The target is an RNase III domain-containing protein from Leptolyngbyaceae cyanobacterium SM2_5_2.

Target sequence: MPTIMIKLEEAKHAIAFPDFHSDELLKIALTDPCTINESGLPHSQQVTLNRDYCRLAFLGDMLIDAILADFLYGIRHELTYEDFDDYRQNLVDRTSLADFAIALGLPEVSSSWNRKNRKPLEDKPDVWGEMFEAVVGVLFLDADRNFWQGR

Starting minibinder sequence: MREALEKAKEIAEEIGYEDLEEWVASVEEMVNSVDEDDEEEKEIAYAYVGYLLIYALLAKLFSKKLEQ

Folding the sequences together gives this model.
């Protein structure tokens, strides 16, 4: 039942990390809810996969905000909180995240069923933007887990 | 992890973000000094490269949007 296919090694190259350790997390991050819902998997497994994906995307979303704040703090010392809020809304909207995900090649290595929605660039930016958030979450968990295990 | 480090270096140079370039240089020094027989050092270096890569990717995204 090959309804969910991930190009794992190509995905590692897309994120510039061919020796990336957390294979299962990366597979989850690249298995979007549209693919899960159309997978034919048992309902309980679909629920678990959707939950895990959404948790990764939530983590990534928070990290992007934090790193944006750090980035702006470092380059624009004159900005107010209002300016930060305005920049956040303009810099990290779903279209911008989706464009970046597409430029990295994430859609092409993801589990998407692309026979009917085969052109990831034609999909709603919510799909690819959220996938980028999930990938950021996975990169963080991978780095964080290895940091603490090394200690 | 060298591939990820080189990507971060490429990005830092591309966007001209001096603080990021300095961070890349520090992580590169760490990676180059790792004792290959010390698993703890290797895992710490791996983690730093991972954190660096995340930041570099996002800095590239943010820099591109600021040009607009």
């Amino acid at each position: 039942m090959p309804t969910i296919m991930i190009k794992l090694e190509e995905a590692k190259h897309a994120i510039a990390f061919p020796d990336f350790h957390s294979d299962e997390l990366l597979k989850i991050a690249l298995t979007d809810p549209c693919t899960i819902n159309e997978s034919g998997l048992p309902h309980s497994q679909q629920v678990t996969l959707n939950r895990d994906y959404c948790r990764l995307a939530f983590l990534g979303d928070m990290l992007i905000d934090a790193i944006l704040a750090d980035f702006l703090y470092g380059i624009r010392h004159e900005l107010t909180y209002e300016d930060f809020d305005d920049y956040r809304q303009n810099l990290v909207d779903r279209t911008s995240l989706a464009d970046f995900a597409i430029a990295l090649g994430l859609p092409e290595v993801s589990s998407s069923w692309n026979r009917k929605n085969r052109k990831p660039l034609e999909d709603k930016p919510d799909v690819w933007g959220e996938m980028f958030e999930a990938v950021v979450g996975v990169l963080f968990l991978d780095a964080d887990r290895n940091f603490w295990q090394g200690r | 992890m060298r591939e990820a480090l080189e990507k971060a270096k490429e990005i830092a140079e591309e966007i001209g973000y001096e603080d990021l370039e300095e961070w890349v240089a520090s992580v590169e020094e760490m990676v180059n000094s790792v004792d290959e027989d010390d698993e703890e050092e290797k895992e710490i270096a791996y983690a730093y490269v991972g954190y660096l890569l995340i930041y570099a990717l996002l800095a590239k995204l943010f820099s591109k949007k600021l040009e607009q």

All structures and binding changes described here are predictions of a computational model, not experimental observations.

In the first trial, where Leu61→Phe and Phe62→Tyr are made together in the binder's third helix, predicted affinity is essentially preserved. Leu61 touches only target Phe100, whereas the larger Phe61 also reaches Ala103, Leu104 and Phe132. Tyr62 gains a hydrogen bond to the backbone of target Leu91 and packs against Leu91 and Phe100, but gives up Ile67 and Val92. Gains and losses may cancel, and the starting design remains the parent sequence.

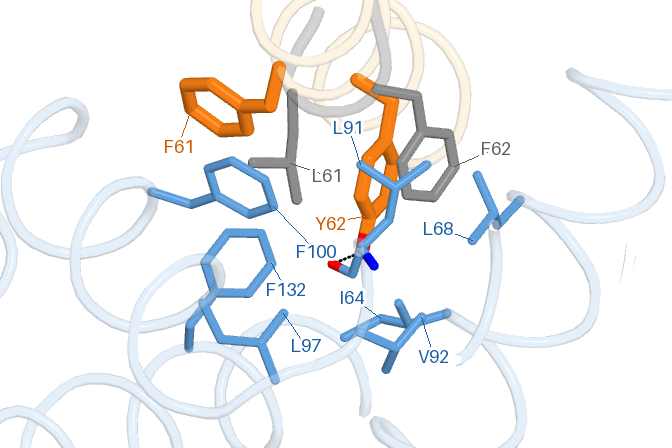
Leu61→Phe and Phe62→Tyr near target Ile64, Leu91 and Phe100, with old side chains in gray, new ones in orange and target residues in blue. Dashes in these pictures mark polar contacts in a single prediction; the text counts only contacts that most of the models share.

Ala8→Ser, in the first helix, makes predicted binding no different. Neither side chain holds a steady contact with the target, so the added hydroxyl has no evident partner there. The edit is not kept.

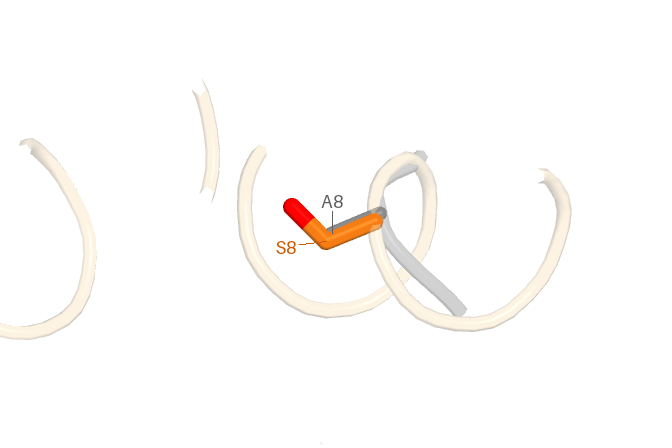
Ala8→Ser, with no target residue near enough to be drawn.

Following Ile54→Thr and Leu61→Phe, the binder is predicted to bind the target more strongly. The smaller, more polar Thr54 keeps its contact with target Leu139 but lets go of Phe140. Phe61 again spreads across target Phe100, Ala103, Leu104 and Phe132, this time with phenylalanine still at binder position 62. Fuller coverage of this hydrophobic patch is a plausible source of the gain, but neither edit is tried alone, so neither can take the credit. Both enter the parent sequence.

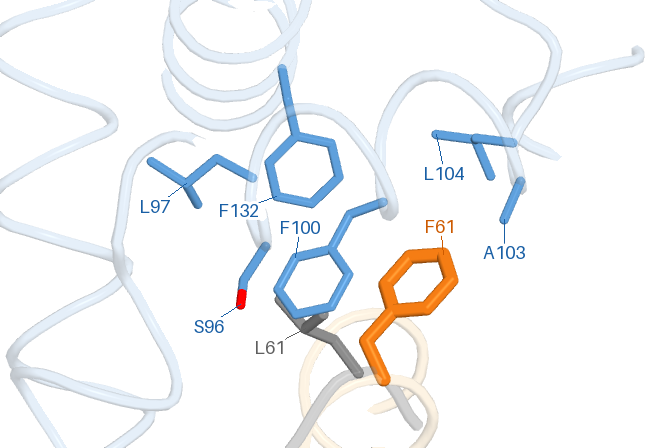
Leu61→Phe beside target Phe100, Ala103, Leu104 and Phe132.

Incorporating Ala59→Phe in the third helix is not expected to alter affinity appreciably. Alanine rests against target Phe71, and the new ring extends to Ile67 as well. However, binder Tyr55 loses its hydrogen bonds to target Asp70 and the Phe71 backbone, and binder Tyr17 loses contact with Phe71. The added bulk seems to win packing at its neighbors' expense, and Ala59 stays.

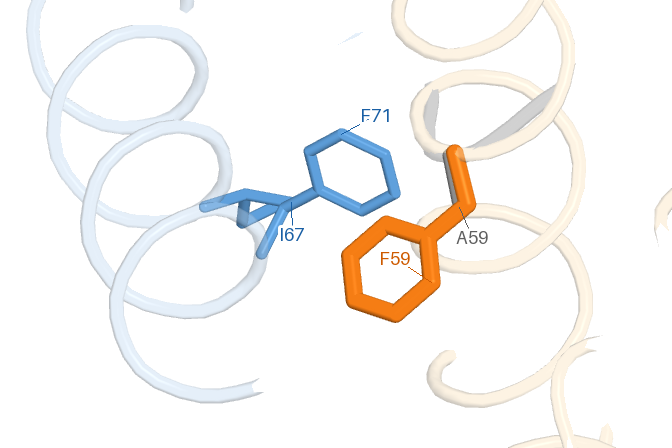
Ala59→Phe next to target Ile67 and Phe71.

The thing to know about Glu43→Arg is that it strengthens the modelled interaction with the target. In the parent sequence, Glu43 of the third helix has no steady target contact. Arginine lies against target Asn146 and forms a hydrogen bond to its backbone, a role suited to a long side chain tipped with hydrogen-bond donors. Replacing a negative charge with a positive one may also help near target Asp142 and Asp144, although no salt bridge appears. Arg43 is carried forward.

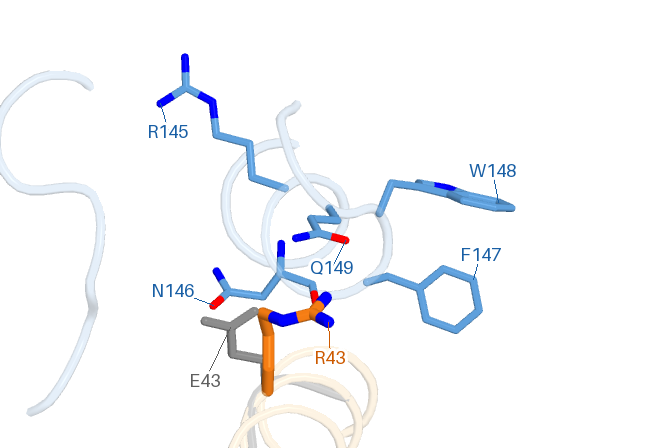
Glu43→Arg near target Asn146, Phe147 and Trp148.

For Arg43→Ile, the prediction amounts to a setback. Isoleucine still touches target Asn146 and adds Phe147, but its side chain cannot form a hydrogen bond. Together with the previous trial, this suggests that arginine's polar tip is worth more here than extra hydrophobic contact. The parent sequence keeps Arg43.

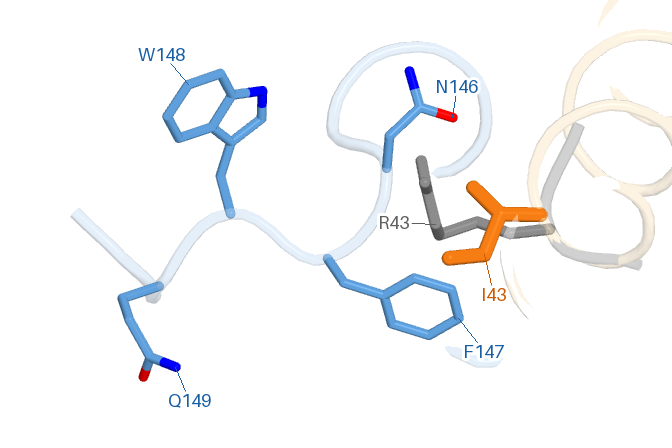
Arg43→Ile beside target Asn146 and Phe147.

Where Tyr51→Met is made, the binder's predicted affinity slips. From the third helix, Tyr51 lies against target Phe140, Ala143, Asp144 and Phe147 and forms a hydrogen bond to Asp144. Methionine retains only Phe140 and Ala143. This partly aromatic, partly acidic surface appears to suit a broad ring bearing a hydroxyl, though the trial cannot separate the value of those features. Tyr51 is retained.

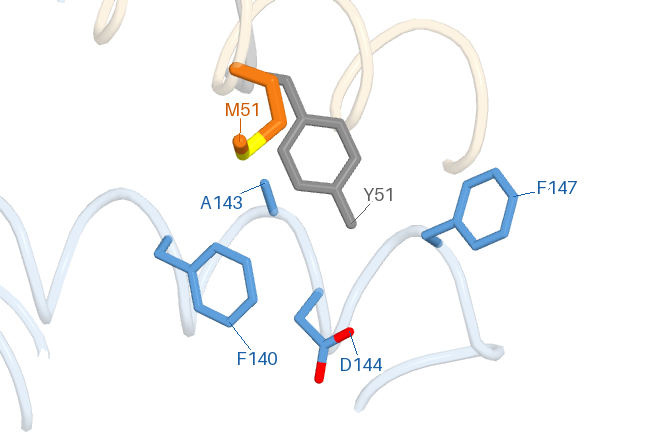
Tyr51→Met among target Phe140, Ala143, Asp144 and Phe147.

Combining Met1→Gln with Tyr17→Phe makes predicted binding weaker. Gln1, at the binder's N-terminus, preserves the backbone hydrogen bond to target Asp19. In the binder's loop, Phe17 touches target Phe71, Gly74 and Ile75 just as the tyrosine does. Binder Ala4 does lose its backbone hydrogen bond to target Ala16, but the contacts of the edited residues do not explain the decline. Neither edit is kept.

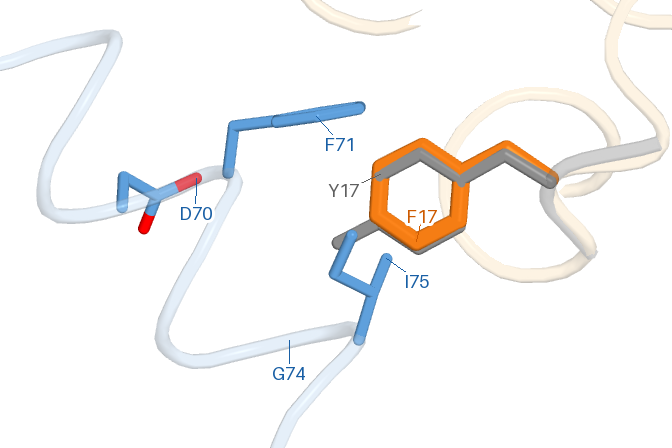
Binder Tyr17→Phe near target Phe71, Gly74 and Ile75.

Following Met1→Asp and Leu53→Thr, the binder is expected to bind much more weakly. Asp1 keeps the backbone hydrogen bond to target Asp19 but brings a negative charge close to that acidic residue, which binder Glu3 already approaches. In the third helix, Leu53 covers target Ala16 and Phe17, whereas the shorter threonine reaches only Phe17. The bond between binder Ala4 and target Ala16 is also lost. Repulsion and thinner packing could both contribute, and the parent sequence is unchanged.

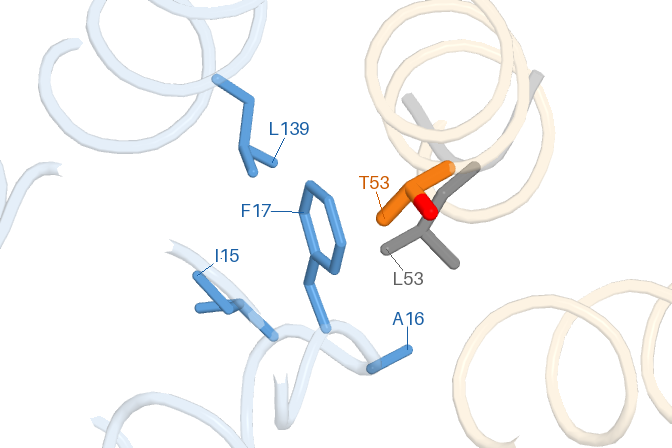
Leu53→Thr beside target Ile15, Ala16, Phe17 and Leu139.

Incorporating Phe62→Ile leaves computed affinity about where it was. Phe62 occupies a hydrophobic site formed by target Ile64, Ile67, Leu68, Phe71 and Val92, of which isoleucine touches only Leu68 and Phe71. New contacts elsewhere may compensate, as binder Ile15 and Ser63 pack against target Phe71 and binder Leu66 meets target Leu72. An aromatic ring is evidently not essential here, but with no predicted gain, Phe62 stays.

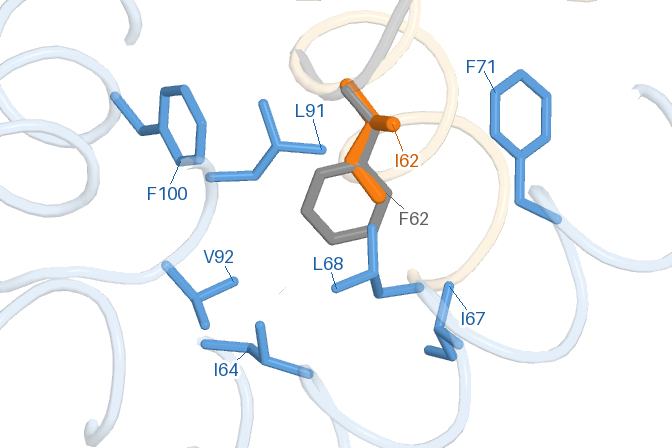
Phe62→Ile among target Ile64, Ile67, Leu68, Phe71 and Val92.

Taken together, Ala59→Pro and Phe62→Leu weaken the predicted interaction with the target. Pro59 adds contact with target Ile67, while Leu62 keeps Leu68 and Phe71 and gains Leu91 but loses Ile64, Ile67 and Val92. Binder Tyr55 also loses its hydrogen bond to the backbone of target Phe71. Proline lacks the amide hydrogen that a helix relies on, and the similarly sized isoleucine is tolerated at position 62, so strain from Pro59 is a reasonable but unconfirmed explanation. Both edits are set aside.

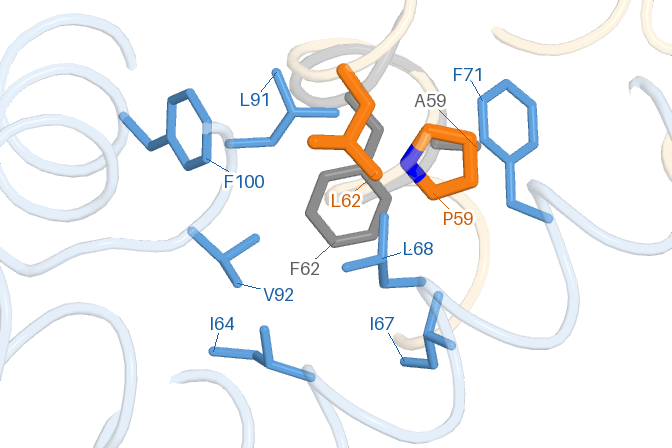
Ala59→Pro and Phe62→Leu near target Ile67, Leu68, Phe71 and Leu91.

For Ala4→Val with Phe62→Gln, the modelled result is a large setback. The variant cannot be placed on the target with confidence, so its contacts are unknown. In the parent sequence, Ala4 sits against target Phe17 and bonds backbone to backbone with Ala16, an approach that branched valine might obstruct. Glutamine would put a polar amide into the hydrophobic site around target Leu68 and Phe71. Either could be responsible, and neither is adopted.

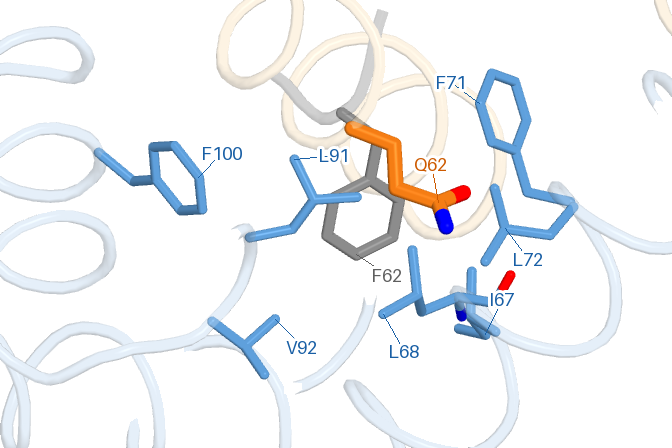
Phe62→Gln near target Leu68, Phe71 and Val92, with the variant laid onto the pose of the parent sequence.

Where Tyr46→Leu and Leu66→Ile are made in the third helix, predicted affinity falls. Tyr46 packs against target Phe17, His21, Asp142 and Asn146, with hydrogen bonds to Asp142 and the His21 backbone. Leucine keeps only the packing with Phe17 and Asn146, and binder Arg43 loses its bond to Asn146 as well. Ile66 still touches target Tyr87 but no longer Leu91. The lost polar network is a likely cause, although the edit at position 66 may share the blame. The parent sequence stands.

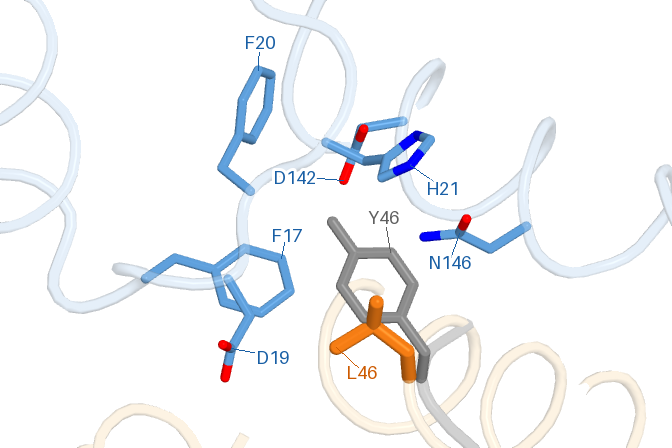
Tyr46→Leu among target Phe17, His21, Asp142 and Asn146.

The pair Tyr46→Trp and Tyr55→Trp makes predicted binding much weaker. Trp46 touches target Phe17, Asp19 and His21 but leaves Asp142 and Asn146 and forms none of the tyrosine's hydrogen bonds. Trp55 keeps the packing with target Ile67 and a bond to Asp70, yet loses both the packing and the backbone bond with Phe71. The larger indole rings apparently cannot reproduce the geometry of the tyrosines, though their separate costs are unknown. Both tyrosines remain.

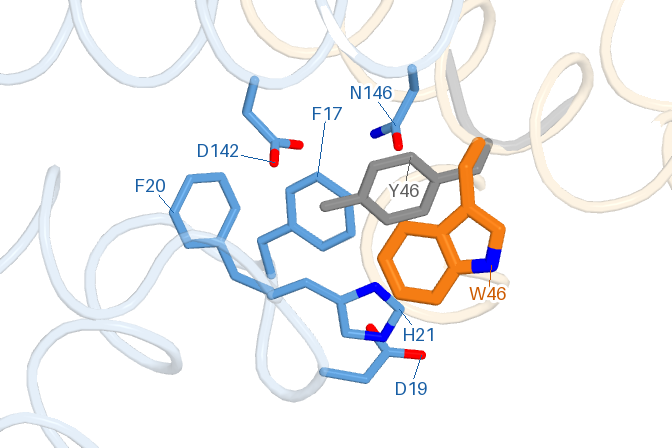
Tyr46→Trp near target Phe17, Asp19, His21 and Asp142.

Following Ile15→Trp in its first helix, the binder is predicted to bind about as strongly as before. The isoleucine only grazes target Phe71, and tryptophan finds no steady contact despite its size. The position appears peripheral to the interface, and the edit is not taken up.

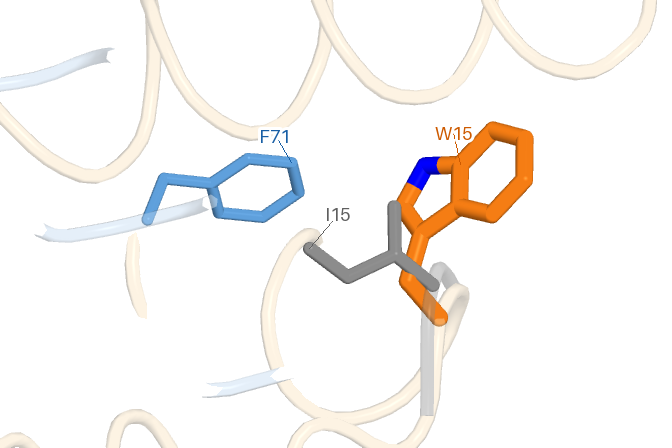
Binder Ile15→Trp near target Phe71.

Incorporating Met1→Asn is expected to reduce affinity. The backbone hydrogen bond to target Asp19 persists, and binder Val49 even gains contact with target Phe17, so the contacts do not account for the loss. Because this edit stands alone, it shows that position 1 matters to the prediction, and it raises the possibility that Gln1 and Asp1 contribute to the earlier declines. Met1 is retained.

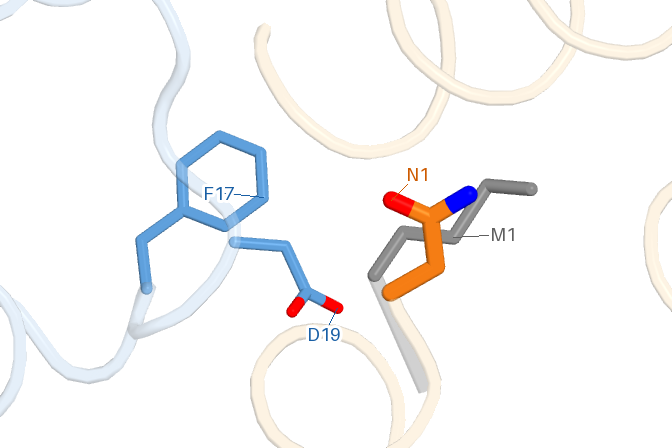
Met1→Asn beside target Phe17 and Asp19.

The best design overall is therefore the one from the fifth trial, carrying Glu43→Arg, Ile54→Thr and Leu61→Phe. It is predicted to bind far better than the starting design, and its interface is modelled with confidence.

Final sequence: MREALEKAKEIAEEIGYEDLEEWVASVEEMVNSVDEDDEEEKRIAYAYVGYLLTYALLAKFFSKKLEQ

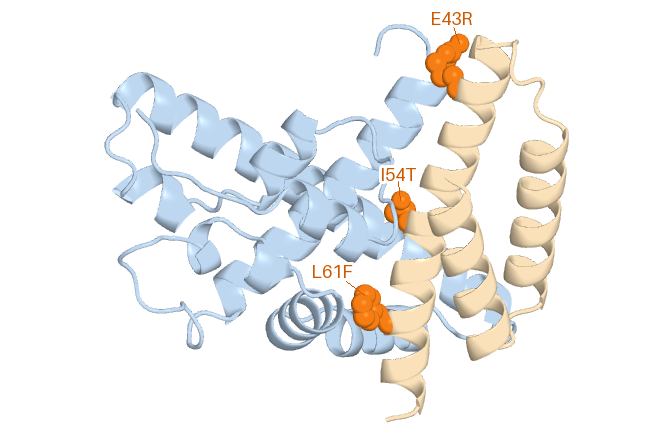
The final complex, with the target in pale blue, the binder in pale orange and side chains that differ from the start as orange spheres.

Against this target, the predictions favor a binder whose third helix combines hydrophobic packing with well-placed hydrogen bonds. Binder Leu58, Phe61 and Phe62 cover the nonpolar surface that includes target Ile64, Leu68, Phe71, Phe100 and Phe132, with isoleucine tolerated at position 62. Tyrosines at binder positions 46, 51 and 55 supply both rings and hydroxyls, pairing with target Asp142, Asp144 and Asp70 respectively, while arginine at 43 reaches the backbone of target Asn146. The favored design also has threonine at 54 and keeps Met1, Ala4 and Leu53 by the target segment from Ala16 to Asp19.

The predictions argue against isoleucine at 43, methionine at 51 and asparagine at 1. On the less certain evidence of paired edits, they also discourage replacing Tyr46 or Tyr55, adding negative charge near target Asp19, shortening Leu53, or introducing valine at 4, proline at 59 or glutamine at 62. Extra bulk at binder positions 15 and 59 brings no predicted benefit.